# Side-chain recognition between a nanobody and a YD repeat-containing protein

The target is a YD repeat-containing protein from Prevotellaceae, possibly a single domain of it.

Target sequence: MSTIITTATIMAMYLNAAGSANSQYAYNADIENGQVNTMYVMNKSGNSLSGKLKYSYTYDAAGRLTAKTASRYNSLTGKYVPAFRLDFSYTADGYAVERCTWNSRNKSFNRPDSRTEYRHEMSNVMAVTNYEWSDAEGKMLTVDNMLVMTQTNEYLLAGQL

Starting nanobody, numbered sequentially along the chain: DVQLVESGGGVVQPGGSLRLSCVASGYAVSLLIVGWYRQAPGKEREKVAHIFFDGSTSYADSAKGRFTISRDESKNTVYLQMNSLRPEDTAAYYCRAFNPDEHRIYWGQGTLVTVSS

Co-folded model of the target and the binder:
């Protein structure tokens, strides 16, 4: 079984979030040619909405999510500033996500500082392994392992985004 | 950007019960993988329980049958109900959240549970 992340996966996540009673956040998707290009996350404050986060998505030719870039709203400038990027790679039994933080001085993303691997163990069980970069060791080191048990893989995939 | 605040710790006699609370802010708790960890003096931190965004749960062997993790989305809060407490449950209890959207781990400040006769 292979796991891929598509626009359908992303939209399912937001439908779940939008369905939550008394949610503190609002979500607005910019969809272009059947694909989610951007997702805005906004704070609810009284009767108004204010900017919080913008997620920008890229896909390969097969429609698989390859990158997700997060930008934070700066209320003083009215602009979104990059914060981090998640890079997705796919394997026969799962996928991996690497996190790169934004370097505002260099105007570029740093090398990955963490990696998370998701591997199917059974139809309702996914193994999740977290790694963090160690400057002392000069490599990624395992910092956590867990098994995620769900009734369906769609819930796991949606929550992973 | 997620903040976690634990409460509900205290001193209790063996066989007693406590309910711990972990209030999250900055992100919807239904989009997090939330867990309780504990660390007794001189011991390594150990997993106690997790609740996942879909409501499914996982427990350490030492907690099964006695502890229940649950979530109240309207209060953005995760609970750990601890029953039939034993002296070996004495520890600092920490709330931990994994945010898959950010790929970040957040920890609370901890709340102390003491079980003594």
């Amino acid at each position: 079984m292979s796991t891929i992340i598509t626009t359908a996966t992303i939209m399912a996540m937001y439908l779940n979030a939008a369905g939550s009673a008394n949610s503190q956040y609002a979500y607005n998707a910019d969809i272009e040619n059947g694909q989610v290009n951007t997702m805005y996350v906004m704070n609810k404050s009284g009767n108004s909405l204010s900017g919080k986060l913008k997620y920008s998505y890229t896909y390969d030719a097969a429609g698989r999510l390859t990158a997700k870039t997060a930008s934070r709203y700066n209320s003083l400038t009215g602009k979104y500033v990059p914060a981090f990027r998640l890079d997705f790679s796919y394997t026969a039994d799962g996928y991996a996500v690497e996190r790169c933080t934004w370097n505002s001085r260099n105007k570029s993303f740093n090398r990955p500082d963490s990696r998370t691997e998701y591997r199917h163990e059974m139809s309702n069980v996914m193994a999740v392994t977290n790694y963090e970069w160690s400057d002392a060791e000069g490599k990624m080191l395992t910092v956590d392992n867990m098994l995620v048990m769900t009734q369906t893989n769609e819930y796991l995939l949606a929550g992973q985004l | 950007d997620v903040q976690l605040v634990e409460s509900g710790g205290g001193v209790v006699q063996p066989g007693g019960s406590l309910r711990l609370s972990c209030v999250a802010s900055g992100y919807a708790v239904s989009l997090l993988i939330v867990g309780w960890y504990r660390q007794a003096p001189g011991k390594e931190r150990e997993k106690v329980a997790h609740i996942f965004f879909d409501g499914s749960t996982s427990y350490a062997d030492s907690a099964k049958g006695r502890f229940t993790i649950s979530r109240d989305e309207s209060k953005n809060t995760v609970y750990l109900q601890m029953n039939s407490l034993r002296p070996e449950d004495t520890a600092a209890y920490y709330c931990r959240a994994f945010n898959p959207d950010e790929h970040r781990i957040y920890w609370g400040q901890g709340t102390l549970v003491t079980v003594s006769s």

Every structure and binding outcome described here was predicted by computation rather than measured.

## 1. G26A, Y27R and S56R

With G26A and Y27R in CDR1 and S56R in CDR2, the modelled interface deteriorated. Binder G26 and Y27 had only grazed the target, but S56 had hydrogen-bonded to the backbone of target M149. A long arginine may suit that close contact poorly, although the variant gave no reliable pose in which to check. The starting design remained the baseline.

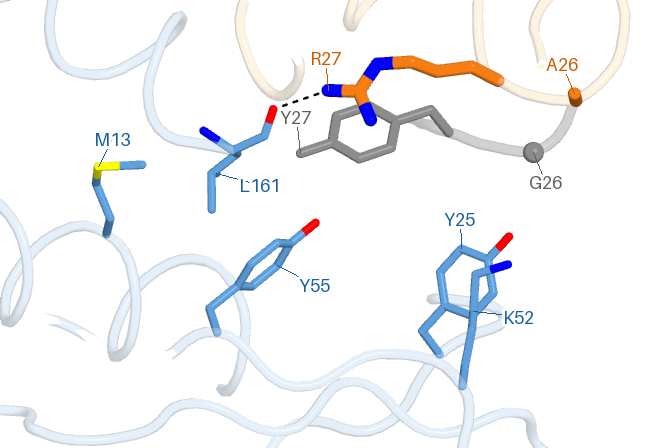
Y27R and G26A near target Y25, K52 and Y55, with old side chains gray, new ones orange and target residues blue. In every panel, a dashed line is a polar contact in that particular model; the text goes by what most predictions agree on, which may be fewer bonds.

## 2. D54N

The CDR2 replacement D54N left the modelled interface essentially unchanged. The aspartate had brushed target M149, T150 and Q151, and the neutral asparagine found no steady partner, while binder I105 gained packing on target N130. Charge at position 54 seemed to matter little in this setting, and the baseline was kept.

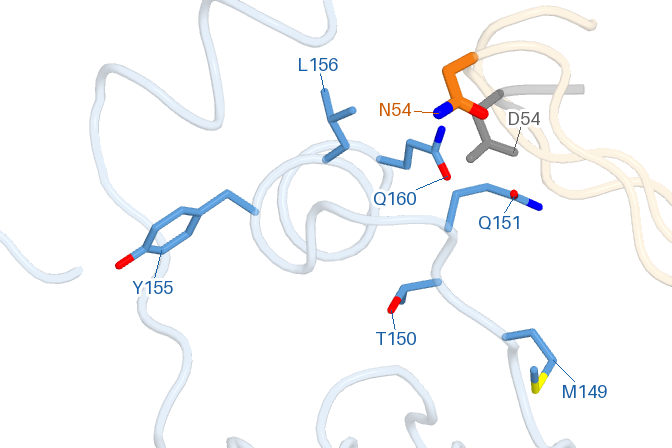
D54N beside target M149, T150 and Q151.

## 3. Y27V, F53S and F98L

Y27V, F53S and F98L, one in each CDR, together made the modelled interface deteriorate. Binder F53 had rested on target Y155 and L156, whereas Y27 and F98 had made only glancing contacts. Removing these aromatic rings at once may have cost too much packing surface, but no dependable pose emerged to show which mattered. The baseline stood.

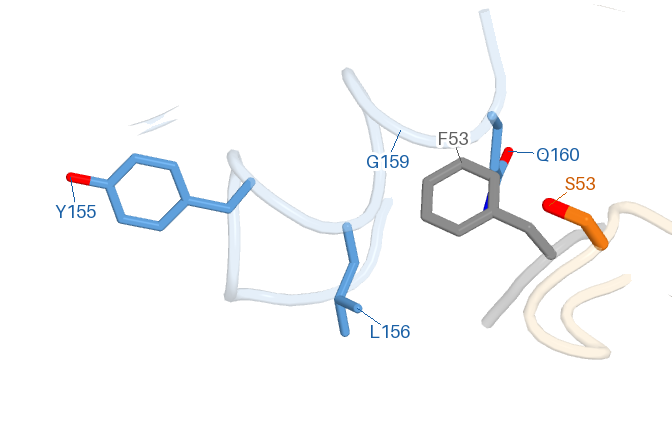
F53S with target Y155, L156 and Q160.

## 4. I33F, D54N, S58N and H103A

The modelled interface improved when I33F in CDR1 was combined with D54N and S58N in CDR2 and H103A in CDR3. Binder I33 had scarcely reached target M146, but the larger phenylalanine packed on both M146 and L156, nonpolar partners well suited to a ring. Binder N54 touched the target only lightly, and N58 made no steady contact.

H103A gave up packing on target L86, V97, R99, T116 and Y118, along with a hydrogen bond to Y118. Meanwhile, binder F98 settled on target T116 and N130, and binder D1 formed a salt bridge with target R72. The new packing may have outweighed the losses, though no replacement could be credited alone. All four entered the baseline.

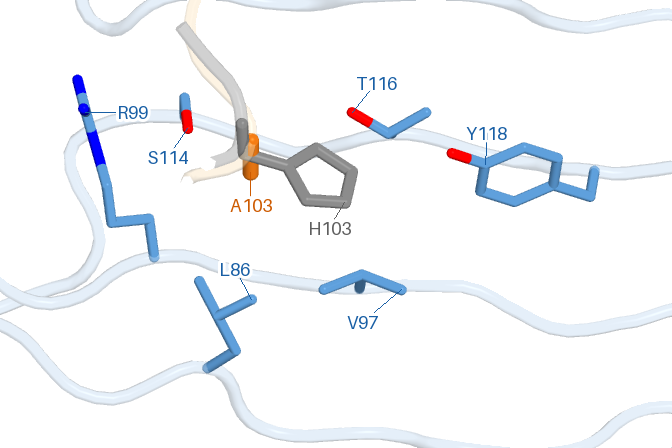
H103A among target L86, V97, R99, T116 and Y118.

## 5. Y27F, F33V and N58S

Y27F and F33V in CDR1, with N58S in CDR2, led to a deterioration of the modelled interface. Without its hydroxyl, binder residue 27 lost the hydrogen bond to target Y55 but kept its backbone bond to target Y25. Binder V33 only skimmed target M146, and S58 brushed target L147. Binder H50 and F52 gained packing on M146, and E102 paired with target R72, but binder F98 lost its packing on target N130. The gains apparently fell short, and the baseline was retained.

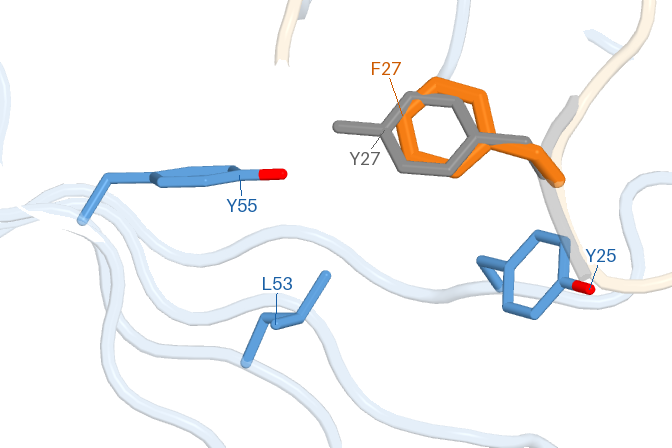
Y27F near target Y25, L53 and Y55.

## 6. F33W, F53K and R104Y

The modelled interface deteriorated with F33W, F53K and R104Y, spread across the CDRs. Binder W33 packed on target V128, M146 and V148, and Y104 kept contact with target R99 while removing a like-charge pairing. Binder K53, however, only grazed target E154 and Y155, where phenylalanine had packed on L156 and Q160. The pose shifted, bringing binder Y37 onto target D144 and breaking CDR1 hydrogen bonds to target Y25, K52 and Y55. Lost contact with the L156 helix was one possible cause. The baseline did not change.

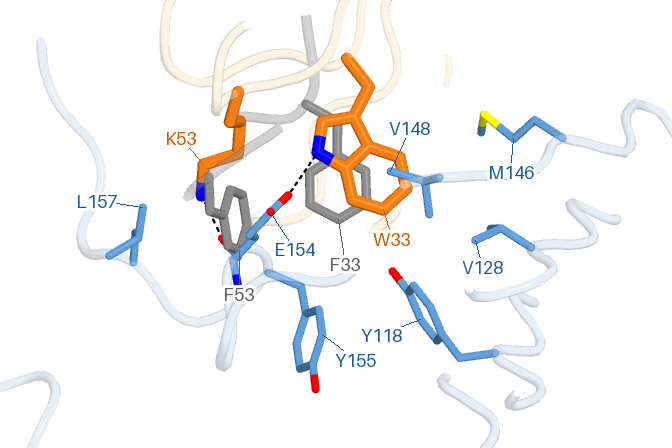
F33W and F53K with target V128, M146, V148, E154 and Y155.

## 7. L31G

On its own, L31G in CDR1 caused the modelled interface to deteriorate sharply. The leucine had packed on target M13, Y14 and A17, and with glycine no reliable pose was found. This baseline, which was kept, probably depended on that hydrophobic contact in its particular orientation.

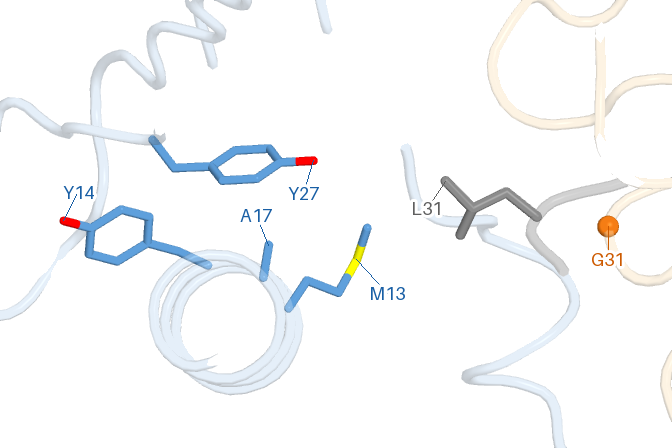
L31G beside target M13, Y14 and A17.

## 8. A28W, H50V and D101L

A large deterioration of the modelled interface followed A28W, H50V and D101L, one per CDR. Binder D101 had formed a salt bridge with target K68 and a hydrogen bond to Y14, and had packed on Y55. Leucine could supply neither polar interaction. Tryptophan may also have crowded target Y25, where binder A28 had packed, while binder H50 had only brushed target M146. With no trustworthy pose to separate these effects, the cause stayed open. The baseline held.

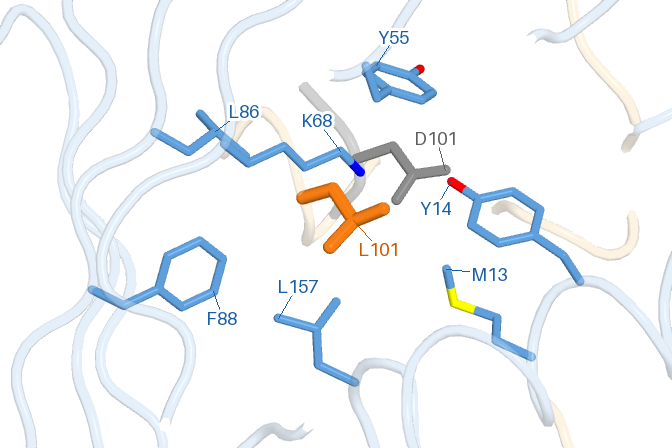
D101L, laid onto the earlier design's pose, near target Y14, Y55 and K68.

## 9. F53Q

With F53Q alone in CDR2, the modelled interface improved greatly. Phenylalanine had packed on target L156 and Q160. Glutamine kept the L156 packing and added a hydrogen bond to that residue's backbone, which a phenyl ring cannot make.

The pose shifted as well. CDR1 released its hydrogen bonds to target Y25, K52 and Y55, and turned to target Q160, with binder Y27 and L31 packing on it and the A28 backbone hydrogen-bonding to it. The benefit plausibly came from both the polar contact and this new seating. F53Q joined the baseline.

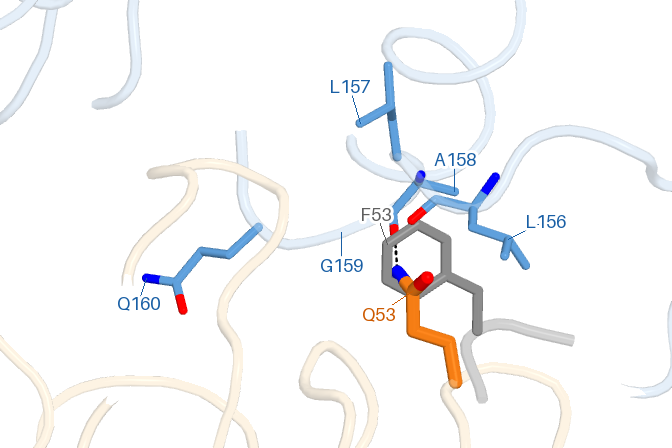
F53Q alongside target L156, L157 and Q160.

## 10. A28P, L31G and Q53S

Combining A28P and L31G in CDR1 with Q53S in CDR2 improved the modelled interface. Binder P28, lacking a backbone NH, no longer bonded to target Q160. Binder G31 gave up the leucine's packing on target G159 and Q160, and S53 only brushed target L156 and Q160. Binder S56 gained packing on target M149.

These mostly lost contacts did not explain the improvement. Glycine at 31 was perhaps tolerated now because the leucine had already left the patch around target M13. All three replacements were carried into the baseline.

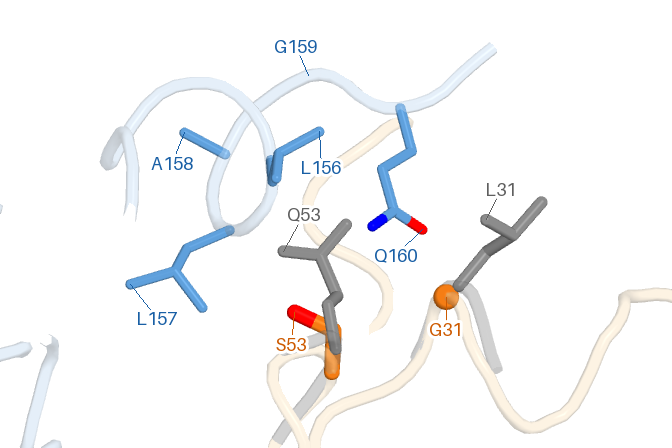
Q53S and L31G near target L156, G159 and Q160.

## 11. N54V, N58I and F98Q

The modelled interface deteriorated markedly under N54V and N58I in CDR2 and F98Q in CDR3. By now, binder N54 and N58 hydrogen-bonded to the backbone of target M149 and L147, respectively, and F98 packed on target T116 and N130. Aliphatic side chains cannot make such bonds, and glutamine lacks the ring's broad face. Any of these losses could explain why no reliable pose appeared. The baseline was unchanged.

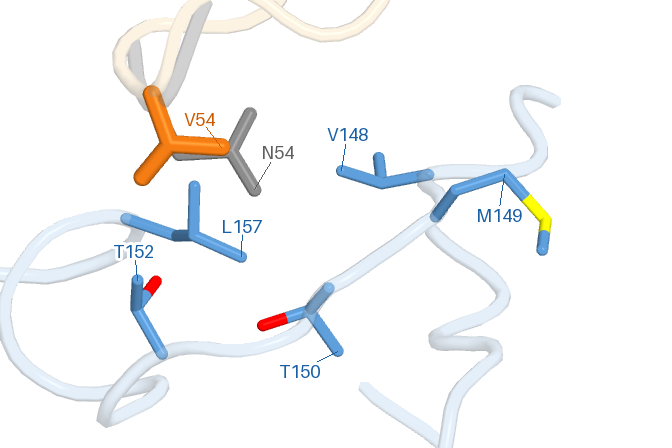
N54V, laid onto the earlier design's pose, beside target V148, M149 and T150.

## 12. S53R, N54G, A103E and R104K

S53R and N54G in CDR2, together with A103E and R104K in CDR3, made the modelled interface deteriorate severely. No convincing pose remained. Glycine removed the binder amide that had bonded to the backbone of target M149. Long, charged side chains replaced small ones at binder S53, near target L156, and at A103, whose backbone had bonded to target S114. Lysine preserved the positive charge that binder R104 had held near target R99. Lost bonding and crowding were both possible causes, and the baseline stayed.

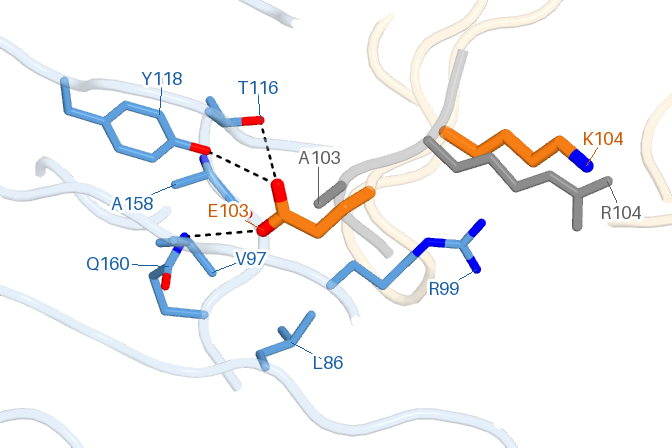
A103E and R104K with target L86, V97, R99 and T116.

## 13. P100W

After the single CDR3 replacement P100W, the modelled interface deteriorated steeply. Proline had packed on target A158 in the helix, and the variant could not be placed with confidence. Tryptophan was probably too large for the site, or the loop needed proline's rigidity. The baseline kept P100.

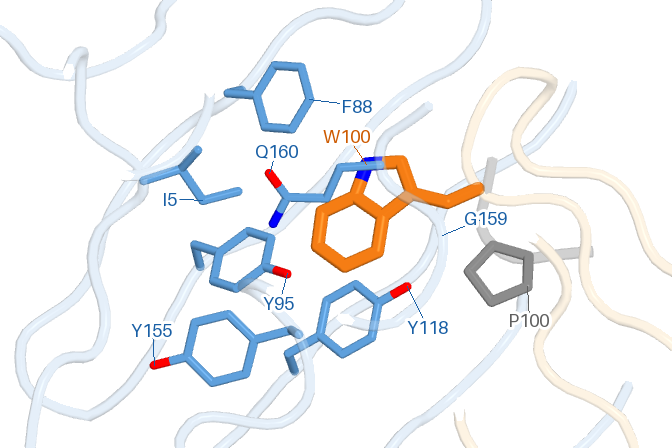
P100W near target Y118, Y155, G159 and Q160.

## 14. F33V, H50S and E102Q

F33V, H50S and E102Q, one in each CDR, brought a major deterioration of the modelled interface. Binder F33 had packed on target V128 and M146, and binder H50 also on M146. Binder E102 had lain against target F84, with its backbone bonded to target R99. Shrinking both rings may have uncovered M146, and glutamine removed a negative charge near R99, but no dependable pose distinguished these effects. The baseline remained.

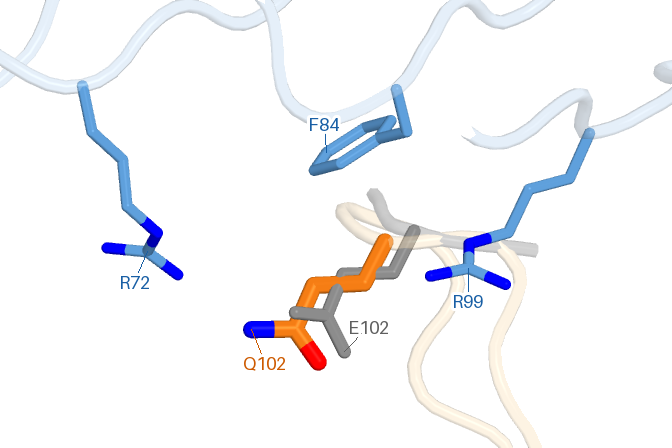
E102Q among target R72, F84 and R99.

## 15. G31L, N54D and F98W

With G31L, N54D and F98W, again spanning the CDRs, the modelled interface deteriorated heavily. Leucine returned to a binder position that only skimmed target Q160, and aspartate replaced the amide bonded to the target M149 backbone. Tryptophan enlarged the ring that had fitted against target T116 and N130. No reliable pose showed which change was at fault, and the baseline was retained.

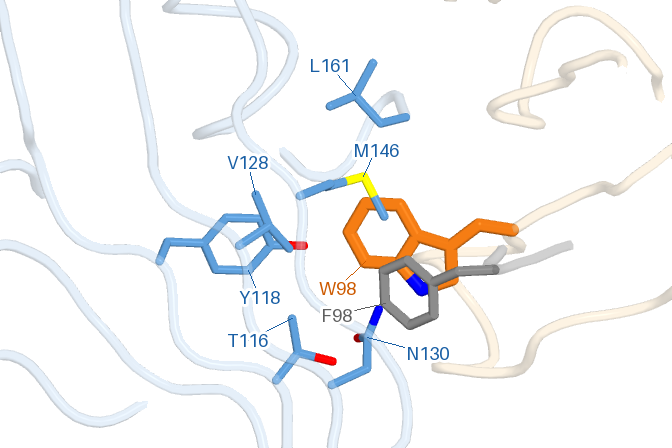
F98W with target T116, V128, N130 and M146.

## 16. N54D

Made alone, N54D in CDR2 also caused a large deterioration of the modelled interface. Binder D54 packed on target T150 and hydrogen-bonded to it in place of the M149 backbone, and binder F33 lost its packing on target V128. Asparagine can donate a hydrogen bond to a backbone carbonyl, whereas charged aspartate cannot. That difference probably mattered little in variant 2 because the M149 bond had not formed there. N54 stayed in the baseline.

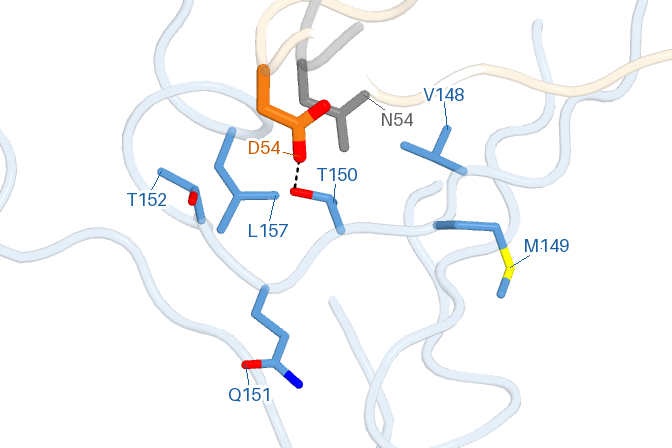
N54D next to target V148, M149 and T150.

## 17. I105K

The modelled interface deteriorated strongly with I105K in CDR3. Isoleucine had packed on target N130, and lysine yielded no trustworthy pose. A flexible, charged side chain presumably could not replace that compact nonpolar contact, so the baseline was kept.

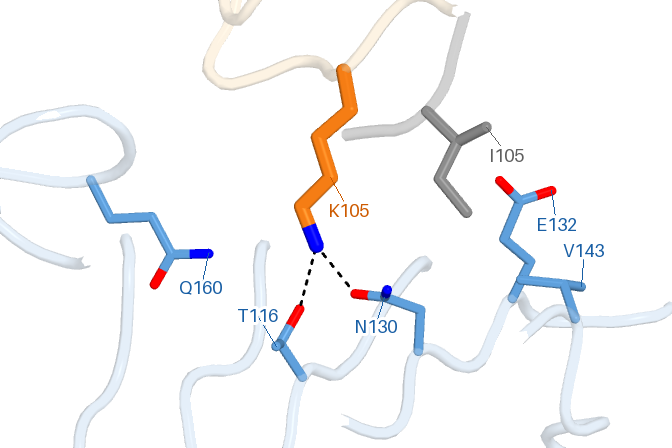
I105K near target N130, E132 and V143.

## The resulting design and the target's preferences

Variant 10 was the best overall, with a confidently modelled interface much improved over the start. It carried A28P, L31G, I33F, F53S, D54N, S58N and H103A.

Final sequence: DVQLVESGGGVVQPGGSLRLSCVASGYPVSGLFVGWYRQAPGKEREKVAHIFSNGSTNYADSAKGRFTISRDESKNTVYLQMNSLRPEDTAAYYCRAFNPDEARIYWGQGTLVTVSS

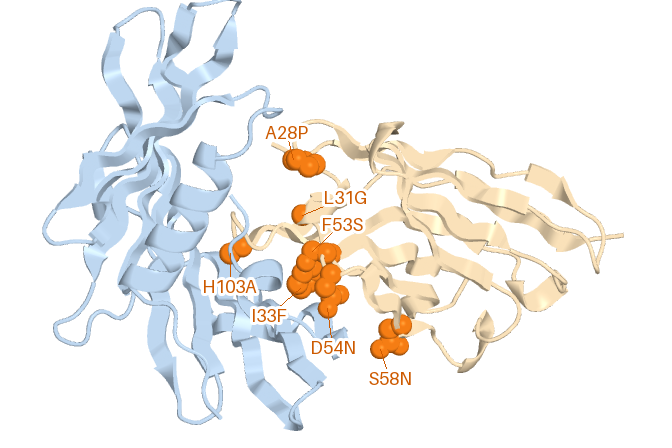
The whole final complex, with the target pale blue, the binder pale orange and side chains that differ from the start as orange spheres.

The predictions favored a binder that met the target's M146–M149 strand with both rings and polar groups. Binder F33, H50 and F52 covered target M146, while N54, S56 and N58 hydrogen-bonded to the strand's backbone. Asparagine at 54 had the most direct support. Nearby, binder Y37, K47 and R96 surrounded target D144 with hydrogen bonding and positive charge.

In CDR3, the models favored a compact proline at 100 against target A158, and nonpolar F98 and I105 against target N130. Acidic D101 paired with target K68, and E102 lay on target F84. Beside the target's L156 helix, they preferred a neutral polar residue at binder position 53: glutamine on its own, and later serine in combination with P28 and G31.

In the final pose, the predictions argued against aspartate at binder position 54, tryptophan at 100 and lysine at 105. Valine at 33 and basic residues at 53 also fared poorly, though only in combined variants. These preferences could depend on the pose, since glycine at 31 was predicted to be damaging while the leucine packed near target M13, yet belonged to the best design once CDR1 had moved.